Computed changes to a small helical binder at a phenylalanine-lined site

Phe111 sits on a strand of the target, a DUF4440 domain-containing protein from Flavobacterium. Around it the site is largely nonpolar, with Leu35, Phe74, Phe78, Ile81 and Val113 close by, while Arg69, Glu77 and Arg143 bring charge to its edges. The binder is a minibinder of three helices and a short C-terminal tail. Its third helix and tail cover most of this nonpolar surface, and the end of its first helix and the loop that follows lie near the target's Asn61 and C-terminal end. Structures and binding changes alike came from a structure prediction model, and nothing was measured in the lab.

Target sequence: MKKLFLFAVLFASSASFAQDSASPEKIVEWFFSGLNQKTPAIMRPLLLNESVNFDTLMYINGEPKVVSRGATDFLNEFSNIPQSIKLEERISNVIVRNYGQTADVHMDYEFYVNDTLQHSGRNYFFLVAVDGQWKIAHTYDTRKSAK

Starting binder sequence: EEEEEDEEEAEKEIEELMRRIEDLLKEQGNENPKEIIKEIKKQMEGMSLEERIAFLRAYIFMVAGPAL

Co-folded model of the target and the binder:
């Protein structure tokens, strides 16, 4: 009986309860985990709503451009990526600032597809606390310009 | 005949997708786009034509806009 109860608590903790009490940095970790697993069902609940934008500062023909994707459109397209393709965000130099009702989490990243580096840069996540849960309200990343 | 024509269409699409990827890499200032293309070709070894198209479309999706 105690072993069954412990399993139930751990399972609930990892699925629902942990999200409700998770820190801003844990929310971002789960977001990258969902991306690496190509699992929109993990990623979608971590977003504030359907209006969240994913923005990137890129250099296109030497000119700075901000490219924007809506999170809903991203996740819909993302679900079409074959499971045989390995995706991996490798992060480092994580900085977390928690202001009580808002938080930011930013880090360096390297993005790999099938173990080949595609691009790198720095990711910035802006989060808000809603009903005791941290939600991603916006993301930016800056891609390194390859010279 | 119909299978051969479908294979020709798939191979043409693969060539177009590969050219598109190389152009995107150049536009974004990648230092060695040809090495990336070479690695993409290596990763597609053993894939069917349909799998290659899906793989290349995933590359364009990840390269053309935000990673997330």
């Amino acid at each position: 009986m105690k072993k069954l109860f412990l399993f139930a608590v751990l399972f609930a903790s990892s699925a629902s309860f942990a999200q409700d009490s998770a820190s801003p940095e844990k929310i971002v970790e789960w977001f990258f985990s969902g991306l690496n697993q190509k699992t929109p069902a993990i990623m979608r609940p971590l977003l504030l709503n359907e209006s969240v934008n994913f923005d990137t500062l890129m250099y296109i023909n030497g000119e700075p451009k901000v490219v924007s994707r809506g999170a809903t459109d991203f996740l819909n397209e993302f679900s079409n990526i074959p499971q045989s393709i390995k995706l991996e965000e490798r992060i480092s130099n994580v900085i977390v600032r928690n202001y009580g009702q808002t938080a930011d989490v930013h880090m360096d990243y390297e993005f790999y597809v099938n173990d080949t580096l595609q691009h790198s840069g720095r990711n910035y996540f802006f989060l808000v606390a809603v009903d005791g849960q941290w939600k991603i309200a916006h993301t930016y990343d800056t891609r390194k310009s390859a010279k | 005949e119909e299978e051969e024509e479908d294979e020709e269409e798939a191979e043409k699409e693969i060539e177009e997708l590969m050219r598109r990827i190389e152009d995107l890499l150049k536009e974004q200032g990648n230092e060695n786009p040809k090495e990336i293309i070479k690695e993409i070709k290596k990763q597609m070894e053993g894939m069917s034509l349909e799998e290659r198209i899906a793989f290349l479309r995933a590359y364009i999706f990840m390269v053309a806009g935000p990673a997330l």

In every trial, the mutations were made on the best design so far and the result was compared with that design.

Trial 1. The mutation was glycine in place of Ala67, in the binder's C-terminal tail. Ala67 made only slight contact with the target, near Leu35, Thr56, Phe74, Glu89, Asp141 and Arg143. The change was predicted to be beneficial, and it was carried forward. Gly67 itself still touched the target only lightly. The clearer difference was next door, where the binder's Leu68 now lay against Phe111 and its backbone hydrogen-bonded to His119, although Gln28 lost its contact with Met58. Glycine makes a chain more flexible, which may have let Leu68 settle.

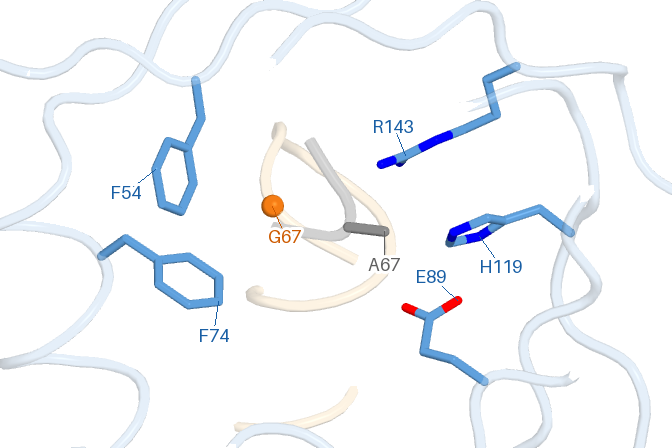
Glycine (orange) in place of Ala67 (gray), with the target's Phe54, Phe74, Glu89, His119 and Arg143 in blue. Dashes in these pictures mark polar contacts in a single prediction; the text counts only contacts that most of the models share.

Trial 2. Two mutations were made together: glutamine in place of Glu39, on the second helix, and leucine in place of Tyr59, on the third. Glu39 only grazed the target's Thr116, while Tyr59 lay against Gln118 and hydrogen-bonded to it. The pair was predicted to be deleterious, so the best design so far was kept. Gln39 had no steady contact. Leu59 touched Val113 and Gln118 but could not hydrogen-bond through its side chain. Elsewhere, Met62 lost Val113 and Leu68 lost Phe111. Those lost nonpolar contacts may have contributed, but the trial cannot say which mutation was responsible.

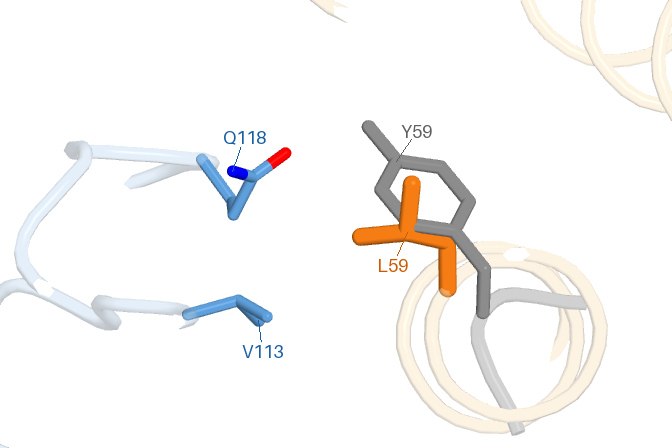
Leucine in place of Tyr59, with the target's Val113 and Gln118.

Trial 3. Phenylalanine in place of Glu31, in the loop after the first helix, was combined with tyrosine in place of Phe61, on the third helix. Glu31 lightly touched Ala146 and Lys147. Phe61 was far more engaged, lying against Arg69, Phe74, Glu77, Phe78 and Ile81. Together the mutations were predicted to be deleterious, and they were dropped. Phe31 rested on Ala146, but Tyr61 kept only Arg69 and Glu77. The whole binder shifted, and Pro66 lost several of its neighbors. Tyrosine's polar hydroxyl is probably less at home among nonpolar side chains, though Phe31 may also have played a part.

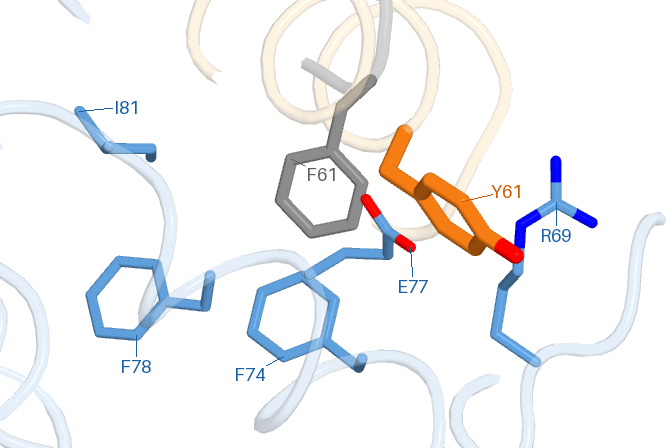
Tyrosine in place of Phe61, with the target's Arg69, Phe74, Glu77, Phe78 and Ile81.

Trial 4. Here the mutation was valine in place of Phe55, on the third helix, where the phenylalanine lay against Ile85. It was predicted to be beneficial and became part of the best design so far. Val55 kept the contact with Ile85. Nearby, Tyr59 gave up its hydrogen bond to Gln118 and came to lie against Val113 instead. A smaller nonpolar side chain may simply fit better beside Ile85, but the contacts do not fully explain the gain.

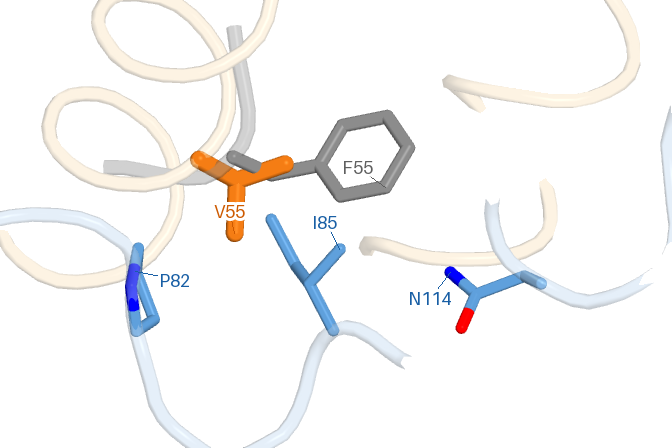
Valine in place of Phe55, with the target's Pro82, Ile85 and Asn114.

Trial 5. Aspartate in place of Glu39 was tried alone. In the best design so far, Glu39 made slight contact with Thr116 from the second helix. The mutation was predicted to be neutral, and Glu39 stayed. Asp39 formed a side-chain hydrogen bond to Thr116, yet this brought no clear advantage. The two residues carry the same charge and differ by one carbon, which fits so small an effect.

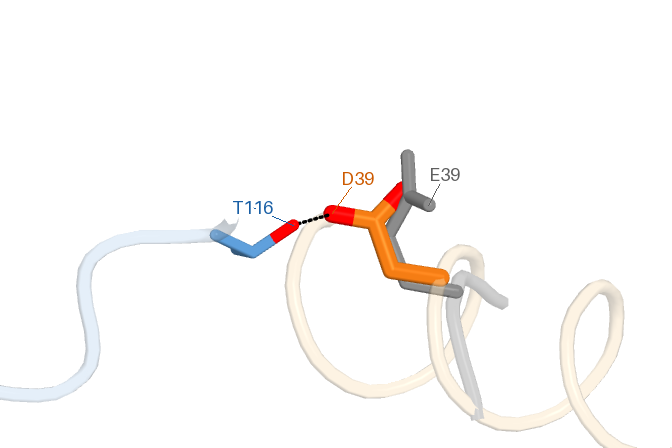
Aspartate in place of Glu39, with the target's Thr116.

Trial 6. Histidine in place of Phe61 changed the residue that lay against Arg69, Phe74, Glu77, Phe78 and Ile81. It was predicted to be strongly deleterious and was not kept. His61 held on to Glu77 alone, and Met62 beside it lost Val113. New contacts did appear elsewhere: the side chain of Asn30 hydrogen-bonded to the backbone of Gln118, Ile36 met Gln118, and Val55 reached Pro82. They evidently did not compensate in the model. Histidine's ring is more polar than phenylalanine's, which probably suits these nonpolar neighbors poorly.

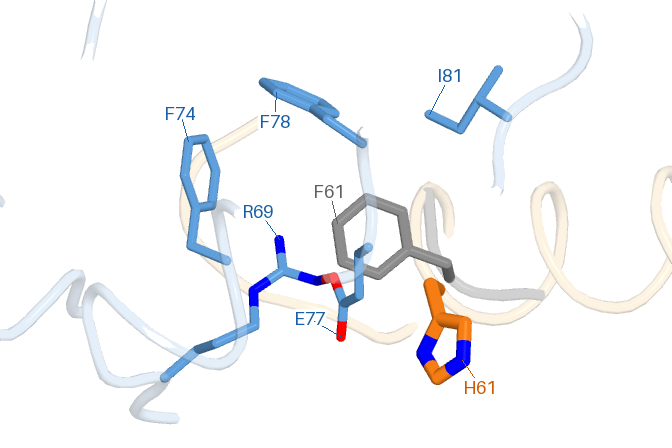
Histidine in place of Phe61, with the target's Arg69, Phe74, Glu77, Phe78 and Ile81.

Trial 7. The mutation was valine in place of Leu68, the last residue of the binder. Leu68 touched Leu35, Phe74 and Phe111, and its backbone hydrogen-bonded to His119. The prediction was deleterious, and Leu68 was retained. Val68 met Phe31, Leu35 and Glu89 instead, losing both phenylalanines and the backbone hydrogen bond. Pro66 also lost a backbone hydrogen bond to Arg69, while Gly29 gained one to Ser145. Valine is nonpolar too, but it is shorter, and probably filled the space less well.

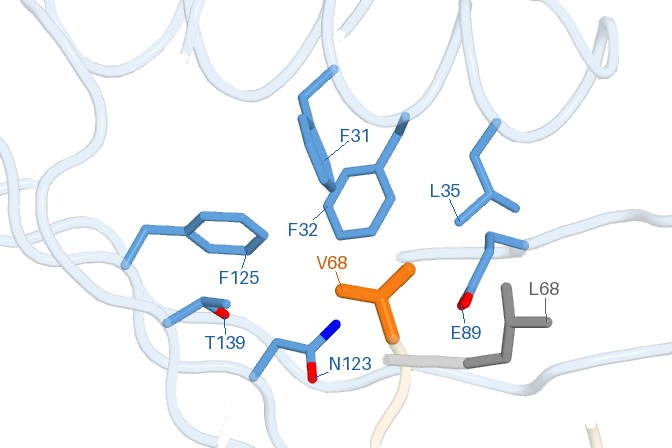
Valine in place of Leu68, with the target's Phe31, Phe32, Leu35, Glu89, Asn123, Phe125 and Thr139.

Trial 8. Aspartate in place of Glu27, on the first helix, was paired with glutamine in place of Met62, on the third. Glu27 touched Asn61 and shared a backbone-to-backbone hydrogen bond with it. Met62 lay against Ile81, Phe111 and Val113, with a backbone hydrogen bond to Arg143. The pair was predicted to be strongly deleterious and went no further. The model could not place either new residue reliably, so its contacts cannot be described. A polar glutamine among nonpolar residues is a plausible cause, but the change at position 27 was not tested separately.

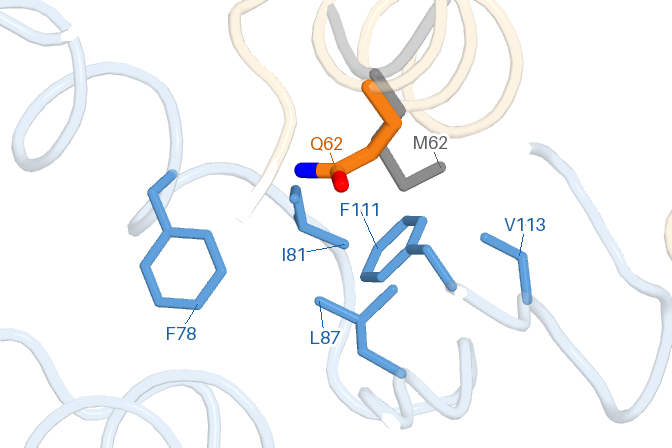
Glutamine in place of Met62, with the target's Phe78, Ile81, Leu87, Phe111 and Val113.

Trial 9. Serine in place of Ala64, at the end of the third helix, came with phenylalanine in place of Leu68. Ala64 lightly touched Met58 and Val67, and Leu68 lay against Leu35, Phe74 and Phe111. The combination was predicted to be beneficial, and both mutations were carried forward. Ser64 still made only light contact, now also near Arg69 and Arg143. Phe68 kept its neighbors and its backbone hydrogen bond to His119, and added Phe78. Around the first loop, hydrogen bonds formed from Gln28 to Arg143, Gly29 to Ala146 and Asn30 to Gln118, while Pro66 lost one to Arg69. The larger aromatic side chain probably filled more of the nonpolar surface, although the share due to Ser64 is unknown.

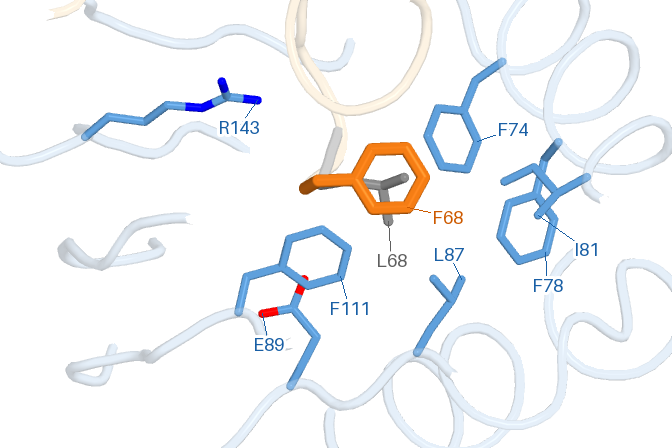
Phenylalanine in place of Leu68, with the target's Phe74, Phe78, Ile81, Leu87, Glu89, Phe111 and Arg143.

Trial 10. Lysine in place of Pro66 and methionine in place of Phe68 both altered the tail. Pro66 lay against Phe54, Asp55, Thr56, Val67, Ser68 and Arg69, and Phe68 against Leu35, Phe74, Phe78 and Phe111. The two together were predicted to be strongly deleterious, leaving the best design so far unchanged. Lys66 touched only Phe74. Met68 lost Phe78, and its backbone hydrogen-bonded to Glu89 rather than His119. The hydrogen bonds made by Gln28, Gly29 and Asn30 in the previous trial also vanished. A positive lysine near Arg69 may have been repelled, but the effects of the two mutations cannot be separated.

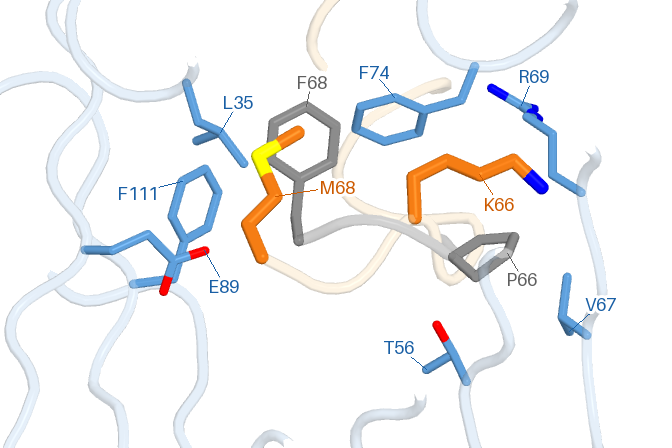
Lysine in place of Pro66 and methionine in place of Phe68, with the target's Leu35, Thr56, Val67, Arg69, Phe74, Glu89 and Phe111.

Trial 11. Tryptophan in place of Phe61 put a larger aromatic residue against Arg69, Phe74, Glu77, Phe78 and Ile81. This was predicted to be deleterious, and Phe61 remained. Trp61 kept all of those neighbors and even added a backbone hydrogen bond to Arg69. Val55 also reached Pro82, and Pro66 regained its backbone hydrogen bond to Arg69. Against that, Gly29 lost its hydrogen bond to Ala146, and Glu31 its contact there. The local contacts do not explain the result; the extra bulk may have strained the fit.

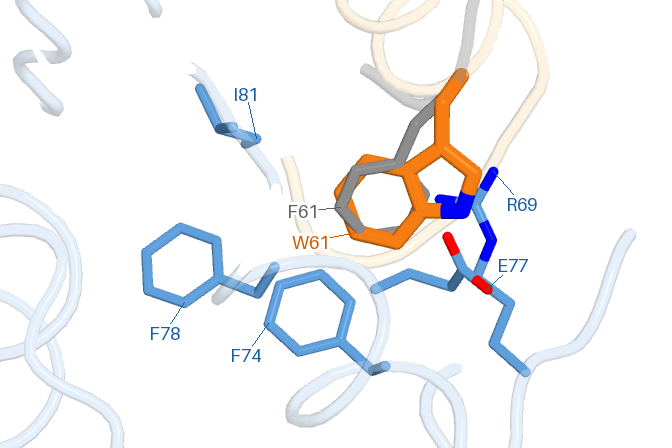
Tryptophan in place of Phe61, with the target's Arg69, Phe74, Glu77, Phe78 and Ile81.

Trial 12. Glutamine in place of Phe61 tested an uncharged polar chain against the same five target residues. It too was predicted to be deleterious and was set aside. Gln61 touched only Glu77. Gln28 lost Met58 and its hydrogen bond to Arg143, and Gly29 lost Ala146. The tail gained backbone hydrogen bonds from Gly65 to Arg143 and from Pro66 to Arg69, and Phe68 reached Ile81. Glutamine has no aromatic ring and is polar, so it was probably a poor partner for Phe74 and Phe78.

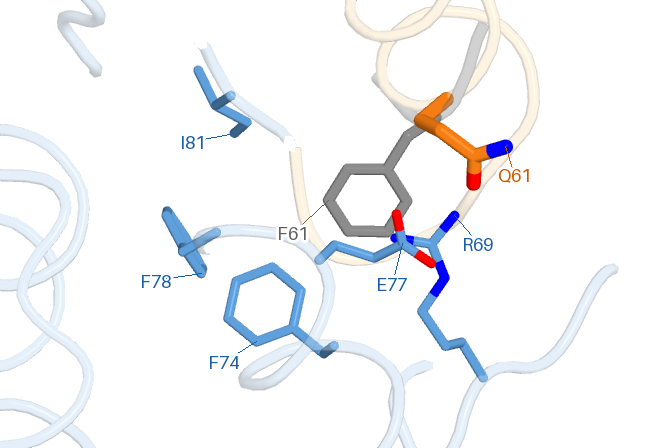
Glutamine in place of Phe61, with the target's Arg69, Phe74, Glu77, Phe78 and Ile81.

Trial 13. Threonine in place of Val63, on the third helix, was joined by serine in place of Gly65, just after it. The backbone of Val63 hydrogen-bonded to Arg143, and that of Gly65 to Arg69. The pair was predicted to be beneficial, and both were carried forward. Thr63 kept its backbone hydrogen bond. Ser65 lay against Arg69, with its backbone now bonded to Arg143. Phe68 exchanged Leu35 for Ile81, while Gln28 and Met62 lost hydrogen bonds to Arg143. Serine offers a small polar side chain where glycine has none, which may have helped beside Arg69, but the contribution of Thr63 was not isolated.

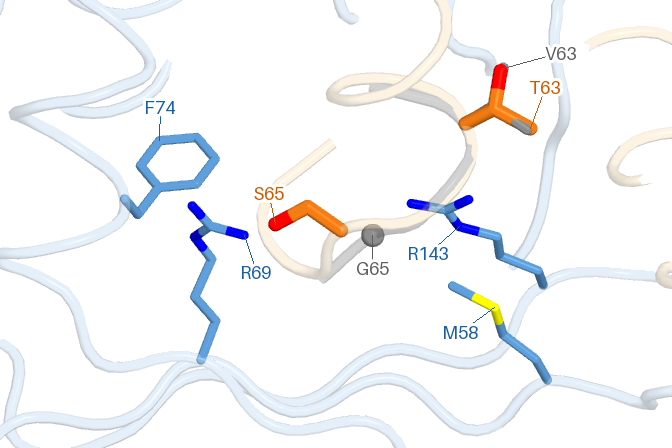
Threonine in place of Val63 and serine in place of Gly65, with the target's Met58, Arg69, Phe74 and Arg143.

Trial 14. The mutations were lysine in place of Glu39 and tyrosine in place of Phe68. Glu39 lay against Thr116; Phe68 lay against Phe74, Phe78, Ile81 and Phe111. Their combination was predicted to be deleterious, and neither was adopted. Both new residues kept the old contacts, including the backbone hydrogen bond from position 68 to His119. The losses were elsewhere: Gln28 left Met58, and Asn30 and Ile36 left Gln118. Tyrosine's hydroxyl may be unwelcome among nonpolar residues, but the reversed charge at position 39 could equally matter.

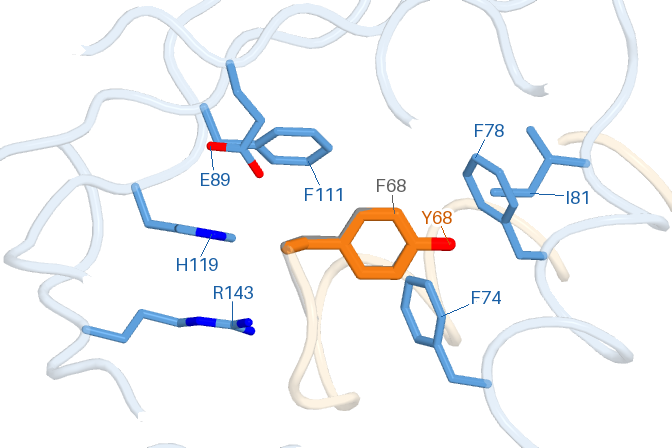
Tyrosine in place of Phe68, with the target's Phe74, Phe78, Ile81, Glu89, Phe111, His119 and Arg143.

Trial 15. Phenylalanine in place of Met62 was made alone, at a position lying against Ile81, Phe111 and Val113. It was predicted to be strongly deleterious and was rejected. Phe62 actually touched more of the target, adding Phe78 and Leu87. Yet Gly29 lost its hydrogen bond to Ala146, Asn30 bonded to Ala146 instead of Gln118, and Ile36 lost Gln118. The rigid ring may have been too bulky for this spot, disturbing the fit farther away.

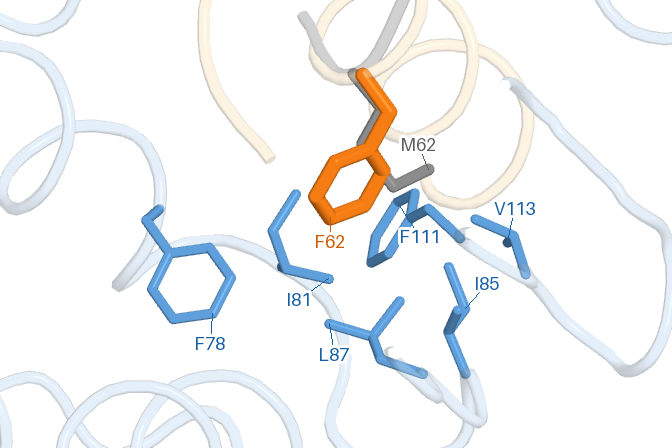
Phenylalanine in place of Met62, with the target's Phe78, Ile81, Ile85, Leu87, Phe111 and Val113.

Trial 16. Proline in place of Glu27 was combined with methionine in place of Phe61. Glu27 held its backbone hydrogen bond with Asn61, and Phe61 its five neighbors. The pair was predicted to be strongly deleterious and was not carried forward. Pro27 touched the target's Tyr59 and Ile60 but lost the bond with Asn61. Met61 kept all its neighbors except Arg69. Hydrogen bonds from Gln28 to Ser145 and Gly29 to Ala146 also disappeared. Proline often disrupts helices and their hydrogen bonding, a likely contributor, though Met61 cannot be cleared.

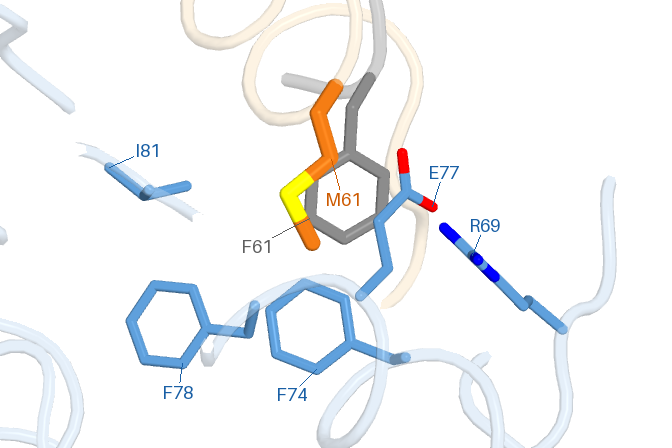
Methionine in place of Phe61, with the target's Arg69, Phe74, Glu77, Phe78 and Ile81.

The overall best was the design from trial 13, carrying Val55, Thr63, Ser64, Ser65, Gly67 and Phe68. Taken together, these mutations were predicted to be strongly beneficial relative to the starting binder.

Final binder sequence: EEEEEDEEEAEKEIEELMRRIEDLLKEQGNENPKEIIKEIKKQMEGMSLEERIAVLRAYIFMTSSPGF

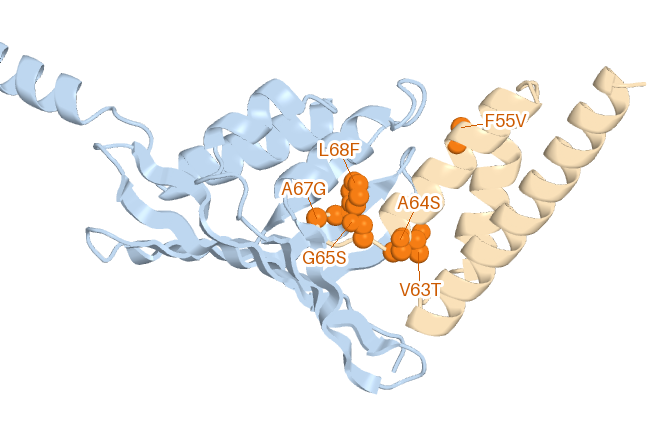
The whole final complex, with the target in pale blue, the binder in pale orange and the side chains that differ from the start as orange spheres.

What this target wants from a binder, as far as the predictions favor anything, is a well-fitted nonpolar surface. Position 61 gave the most consistent lesson. Phenylalanine was favored there over histidine, glutamine and tryptophan, each tested alone, and tyrosine and methionine also fared worse, though in combination with other mutations. Position 62 favored methionine: phenylalanine alone was strongly unfavorable, and so was glutamine in a pair. More contact is therefore not always better.

At position 68, a large nonpolar side chain seems best. Valine was worse than leucine, while phenylalanine arrived in a beneficial pair; methionine and tyrosine appeared only in unfavorable pairs. Position 55 favored the smaller valine over phenylalanine, and position 67 favored glycine over alanine.

Near Arg69 and Arg143, threonine at 63 and serine at 65 were favored as a pair. Pro66 is worth keeping, since its one replacement, lysine, came in a strongly unfavorable pair. The same caution applies to Glu27, whose backbone pairs with Asn61. Position 39 looks more tolerant, at least of aspartate. The main things to avoid are polar side chains facing Phe74, Phe78 and Phe111, and extra bulk where the fit is already close.